The target was the periplasmic component of a mercuric transport system from Alphaproteobacteria. Its binding site lay mostly on helices, with a few residues from adjoining loops.

Target sequence: MKKLLILGTGLLVSGVGSSFAAEQKVTLSVPGMYCASCPFIVKGAISRLDGIVSVSADADLRQAVVVFEDTATSLDDILLATKNAGYESELLLADEE

The starting design was a 63-residue minibinder: SLRERAERILREAREQGLPEAEHNVTLLEKYLENGELFEDEPEFFEFVEEAVEDLRERIAAQQ

On the target, the site comprised Cys35 to Cys38, the hydrophobic pair Phe40 and Ile41, then Lys43, Gly44, Ser47 and Arg48, and a separate stretch from Asn84 to Tyr87. All structures and binding changes here were computed, not measured in a laboratory. Each step mutated the parent sequence, meaning the best design so far, and was compared with it.

## Step 1: Leu27→Met + Glu41→His

Leu27→Met + Glu41→His: a far worse predicted binder. In the parent sequence, Leu27 on helix 2 rested against target Ser37, while the loop residue Glu41 lay against target Phe40 and formed a salt bridge with target Lys43. The variant could not be placed reliably. Losing the charge pair may have hurt, but neither mutation was tested alone.

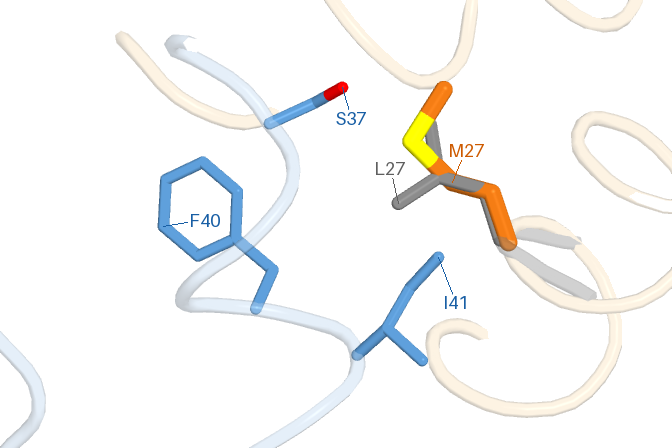
Leu27→Met overlaid on the parent pose near target Ser37, Phe40 and Ile41, with the old side chain gray, the new one orange and target residues blue. Only one of the repeated predictions is pictured each time, with dashes for its possible hydrogen bonds; the text follows the consensus of the predictions, so the two can differ.

## Step 2: His23→Trp + Leu27→Met

What His23→Trp + Leu27→Met did was reduce predicted binding. Binder His23 had hydrogen-bonded to target Ser37 and leaned on target Ile41. Tryptophan may have been too bulky there, although the new arrangement was uncertain and the methionine could also have contributed.

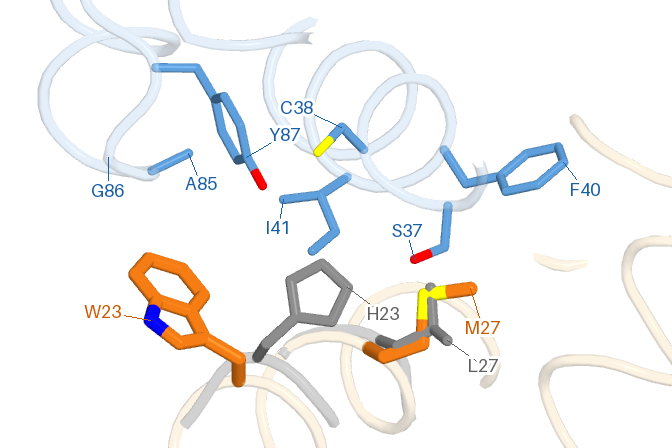
His23→Trp + Leu27→Met overlaid on the parent pose near target Ser37, Cys38, Ile41 and Tyr87.

## Step 3: Glu22→Arg + Thr26→Gln

With Glu22→Arg + Thr26→Gln applied, modelled binding was enhanced. On helix 2, Glu22 had made no stable contact, whereas arginine grazed target Asn84. Glutamine kept threonine's contact with target Ile41 and added a hydrogen bond to the backbone of target Ala85, plausibly through its longer reach. Binder Leu27 also gained contact with target Ile41. The credit could not be divided, and both mutations entered the parent sequence.

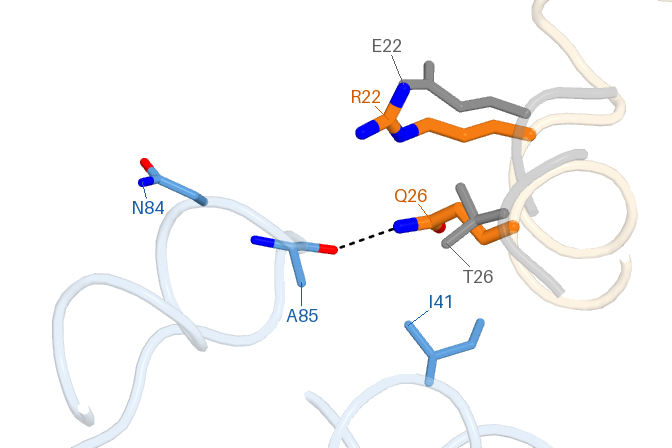
Glu22→Arg + Thr26→Gln with target Ile41, Asn84 and Ala85.

## Step 4: Asn34→Met

Carrying Asn34→Met, the binder was expected to attach far less firmly. This loop asparagine had no lasting contact with the target, and the variant had no dependable placement, so the contacts did not explain the loss.

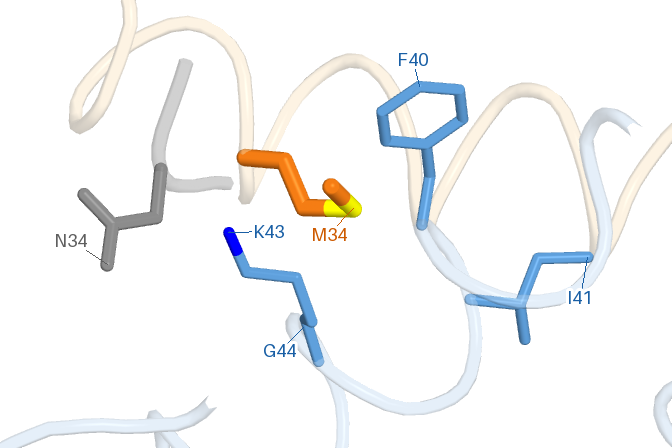
Asn34→Met overlaid on the parent pose near target Phe40, Ile41, Lys43 and Gly44.

## Step 5: Phe38→Tyr

Predicted binding after Phe38→Tyr moved upward. In the binder's loop, phenylalanine had rested against target Phe40 and Lys43. Tyrosine kept the first contact and hydrogen-bonded to the target backbone at Phe40 and Gly44. Its hydroxyl probably added a polar anchor while preserving the aromatic packing. The mutation was carried forward.

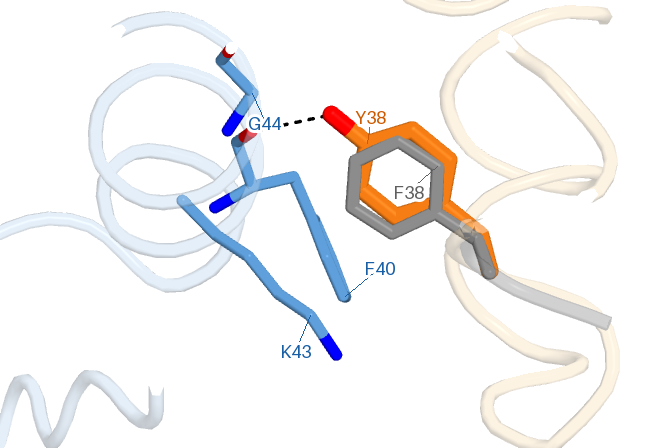
Phe38→Tyr with target Phe40, Lys43 and Gly44.

## Step 6: His23→Val + Glu43→Leu

His23→Val + Glu43→Leu: a much poorer binder by prediction, with no trustworthy pose. By now binder His23 hydrogen-bonded to target Ser37 and Tyr87 and nestled against target Ser37, Cys38 and Ile41, while Glu43 on helix 3 only brushed target Phe40. Valine's side chain cannot form hydrogen bonds, making it the likelier, though unproven, cause.

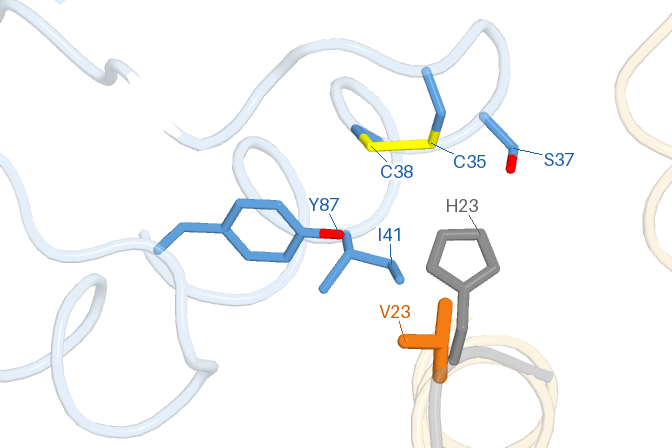
His23→Val overlaid on the parent pose near target Cys35, Ser37, Cys38, Ile41 and Tyr87.

## Step 7: Gln26→Phe + Tyr38→Thr

What Gln26→Phe + Tyr38→Thr did was sharply reduce computed binding. Both original side chains had hydrogen-bonded to the target backbone. The new contacts were uncertain, but phenylalanine lacks glutamine's amide, and threonine was probably too short to replace tyrosine against target Phe40.

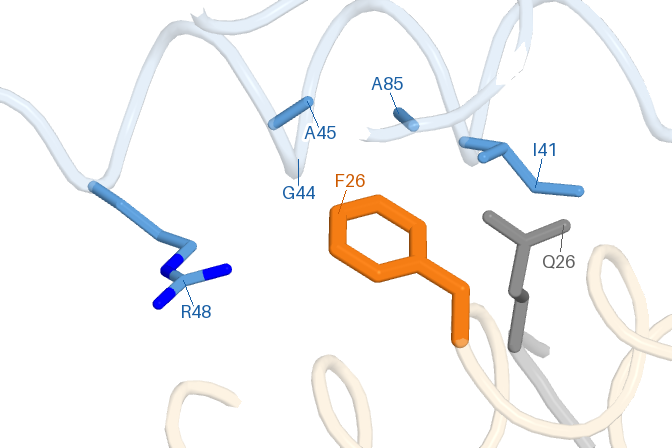
Gln26→Phe with target Ile41, Gly44, Arg48 and Ala85.

## Step 8: Glu41→Val + Phe47→Val

With Glu41→Val + Phe47→Val applied, predicted binding was greatly reduced, and no convincing complex emerged. Phe47 on the binder's helix 3 had covered target Ala36, Ser37 and Phe40, while binder Glu41 paired with target Lys43. Two small, neutral valines presumably sacrificed both surface coverage and charge attraction.

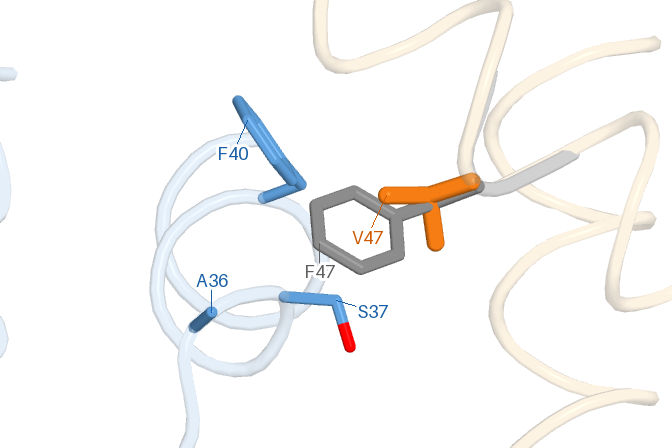
Phe47→Val overlaid on the parent pose near target Ala36, Ser37 and Phe40.

## Step 9: Leu27→Arg

Carrying Leu27→Arg, the binder was predicted to hold the target much less firmly. Leucine had sat against target Ser37 and Ile41, and the variant could not be positioned with confidence. Burying a long, charged side chain is costly, which suggested that this spot suited a compact, nonpolar one.

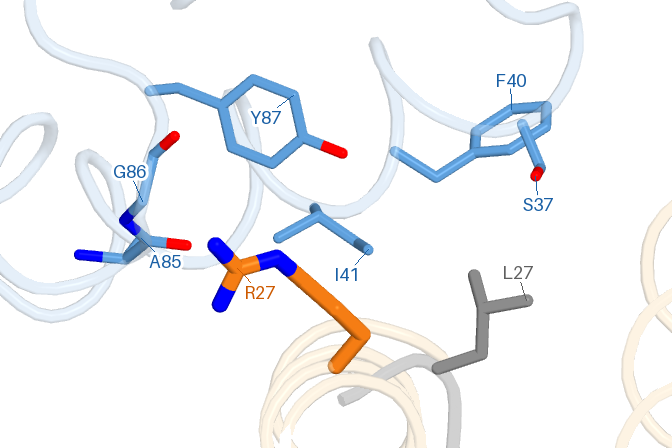
Leu27→Arg overlaid on the parent pose near target Ser37, Phe40 and Ile41.

## Step 10: Glu33→Asp

Modelled binding after Glu33→Asp moved neither clearly up nor down. Either acid on helix 2 formed a salt bridge with target Arg48, so length seemed to matter little. Binder Lys30 also gained contact with target Ile41 and no longer lay close to target Arg48, without evident benefit. The parent sequence kept Glu33.

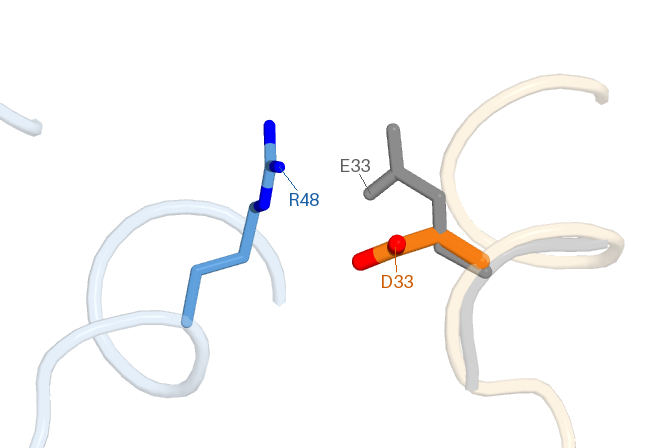
Glu33→Asp with target Arg48.

## Step 11: His23→Arg + Gln26→Glu

His23→Arg + Gln26→Glu: a far weaker predicted binder, of uncertain orientation. Arginine was unlikely to reproduce histidine's hydrogen bonds to target Ser37 and Tyr87. Glutamate, unlike glutamine, could not donate a hydrogen bond to the backbone of target Ala85. Either charge might also have been unwelcome beside target Ile41.

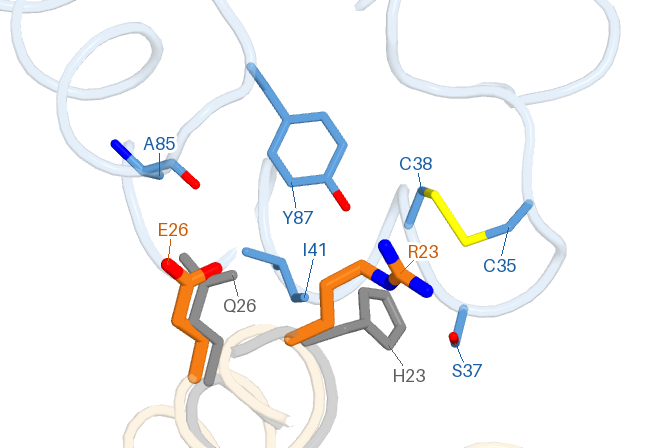
His23→Arg + Gln26→Glu overlaid on the parent pose near target Ser37, Ile41, Ala85 and Tyr87.

## Step 12: Leu37→Ser

What Leu37→Ser did was cut predicted binding severely. This loop leucine had lain against target Lys43 and Ser47, whereas serine made no persistent contact. Lysine has a long hydrocarbon stem, which a small polar residue was probably unable to cover.

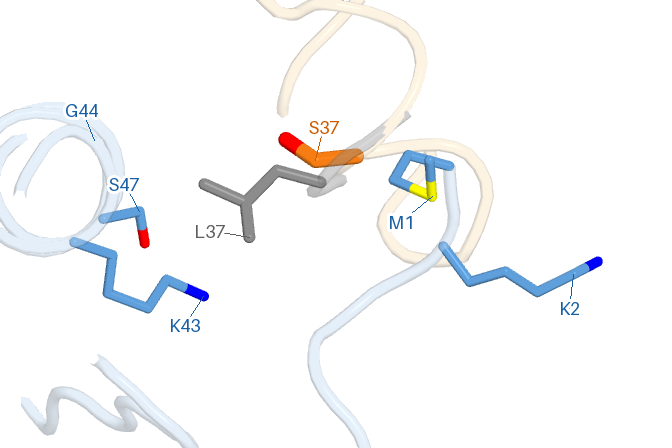
Leu37→Ser with target residues including Lys43, Gly44 and Ser47.

## Step 13: Glu41→Lys + Phe47→Tyr

With Glu41→Lys + Phe47→Tyr applied, computed binding was heavily reduced, and the pose was unresolved. Lysine replaced the acidic partner of target Lys43 with a like charge, and tyrosine added a hydroxyl to the ring that had met target Ala36, Ser37 and Phe40. Repulsion, crowding or both could have been responsible.

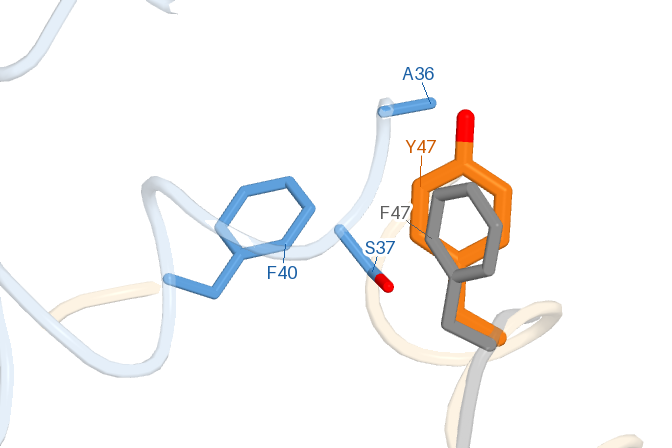
Phe47→Tyr overlaid on the parent pose near target Ala36, Ser37 and Phe40.

## Step 14: Leu37→Asp

Carrying Leu37→Asp, the binder was expected to attach far more weakly. Aspartate formed a salt bridge with target Arg48 but gave up leucine's contacts with target Lys43 and Ser47. As with serine, the lost packing seemed decisive, and a new charge pair did not repay it.

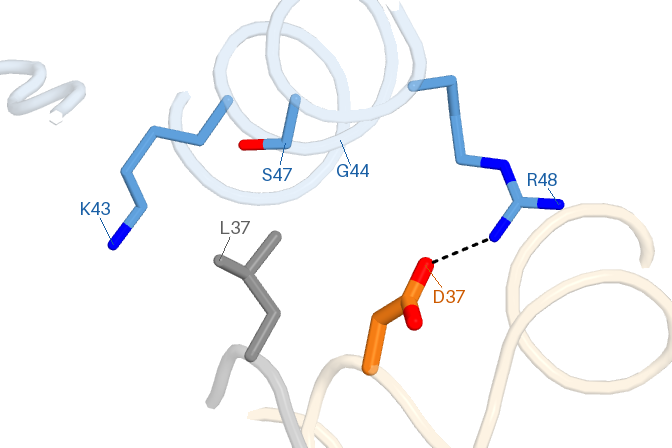
Leu37→Asp with target Lys43, Gly44, Ser47 and Arg48.

## Step 15: Gln26→Arg + Leu27→Trp

Predicted binding after Gln26→Arg + Leu27→Trp moved steeply downward. Both original residues had touched target Ile41, with glutamine also bonding to the backbone of target Ala85. Two larger side chains may have crowded this face of helix 2, though no reliable structure showed it.

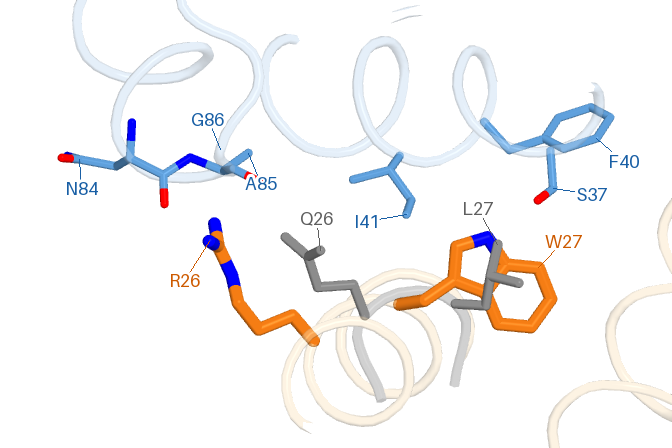
Gln26→Arg + Leu27→Trp overlaid on the parent pose near target Ser37, Phe40, Ile41 and Ala85.

## Step 16: Lys30→Ile + Asn34→Met

Lys30→Ile + Asn34→Met: a better predicted binder. Binder Lys30 had touched target Gly44 and Ala45, but held its positive charge near target Arg48. Isoleucine removed that charge and settled against target Ile41 and Gly44. Methionine, replacing the unengaged asparagine, reached target Gly44 and Arg48. Elsewhere, binder Tyr38 gained contact with target Lys43, and binder Leu37 lost target Ser47.

Asn34→Met alone had fared far worse in step 4, so methionine perhaps needed a nonpolar neighbour. Isoleucine was never tested alone, leaving it unclear whether methionine helped or was merely tolerated. Both joined the parent sequence.

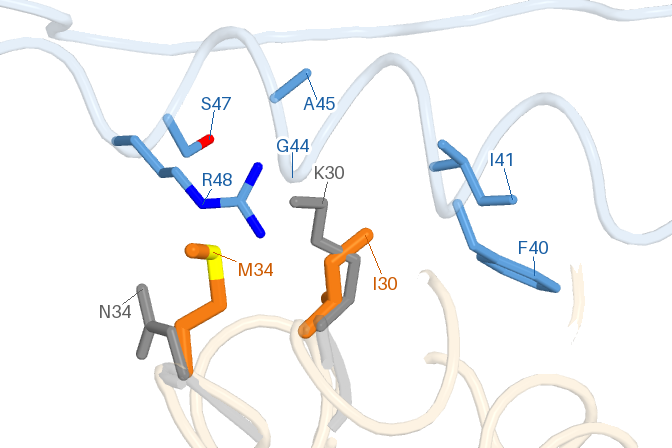
Lys30→Ile + Asn34→Met with target Ile41, Gly44, Ala45 and Arg48.

## Step 17: Gln26→Leu + Tyr38→Phe

What Gln26→Leu + Tyr38→Phe did was lower modelled binding. Leucine touched target Ile41 and Ala85, and phenylalanine still met target Phe40 and Lys43, but both positions lost their hydrogen bonds to the target backbone. Binder Glu29 gained a salt bridge with target Arg48, while binder Leu27 lost target Ser37. Step 5 suggested that removing the hydroxyl explained at least part of the decline, and the parent sequence stood.

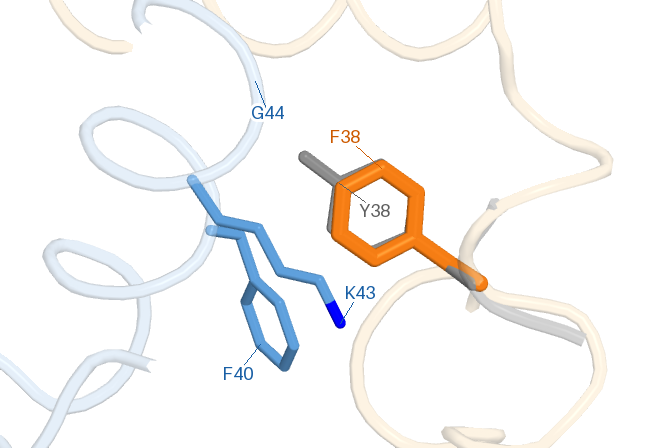
Tyr38→Phe with target Phe40, Lys43 and Gly44.

## The final design and what the predictions favored

The top-ranked design came from step 16 and carried Glu22→Arg + Thr26→Gln + Lys30→Ile + Asn34→Met + Phe38→Tyr. It was predicted to bind far better than the start, with a confidently modelled interface.

Final sequence: SLRERAERILREAREQGLPEARHNVQLLEIYLEMGELYEDEPEFFEFVEEAVEDLRERIAAQQ

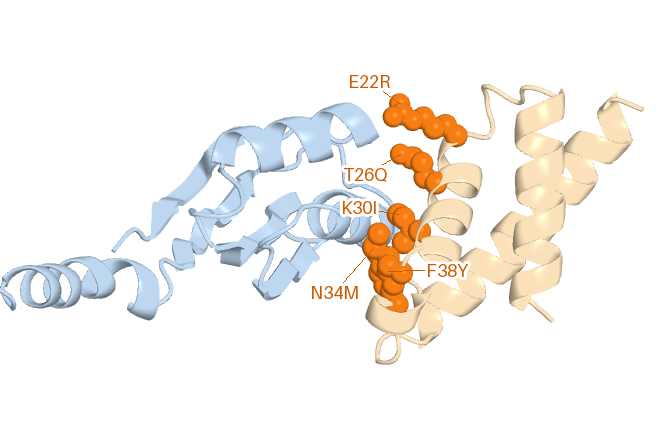
The final complex, with the target pale blue, the binder pale orange and side chains that differ from the start as orange spheres.

The predictions favored nonpolar cover around target Phe40, Ile41 and Gly44. The binder supplied it with aliphatic Leu27 and Ile30, aromatic Phe44 and Phe47, and Met34 when Ile30 accompanied it, while its Leu37 covered target Lys43.

They also favored side chains that both packed and hydrogen-bonded: binder His23 at target Ser37 and Tyr87, and binder Gln26 and Tyr38 along the target backbone. Binder Arg22 bonded to the backbone of target Asn84, and acids at binder positions 41 and 33 paired with target Lys43 and Arg48, with either acid serving at 33.

The predictions disfavored arginine at binder position 27, small polar residues at 37, and Met34 alongside Lys30. On the weaker evidence of paired mutations, they also argued against replacing binder His23, Glu41 or Phe47, or trading the hydrogen bonds at 26 and 38 for hydrophobic contact alone.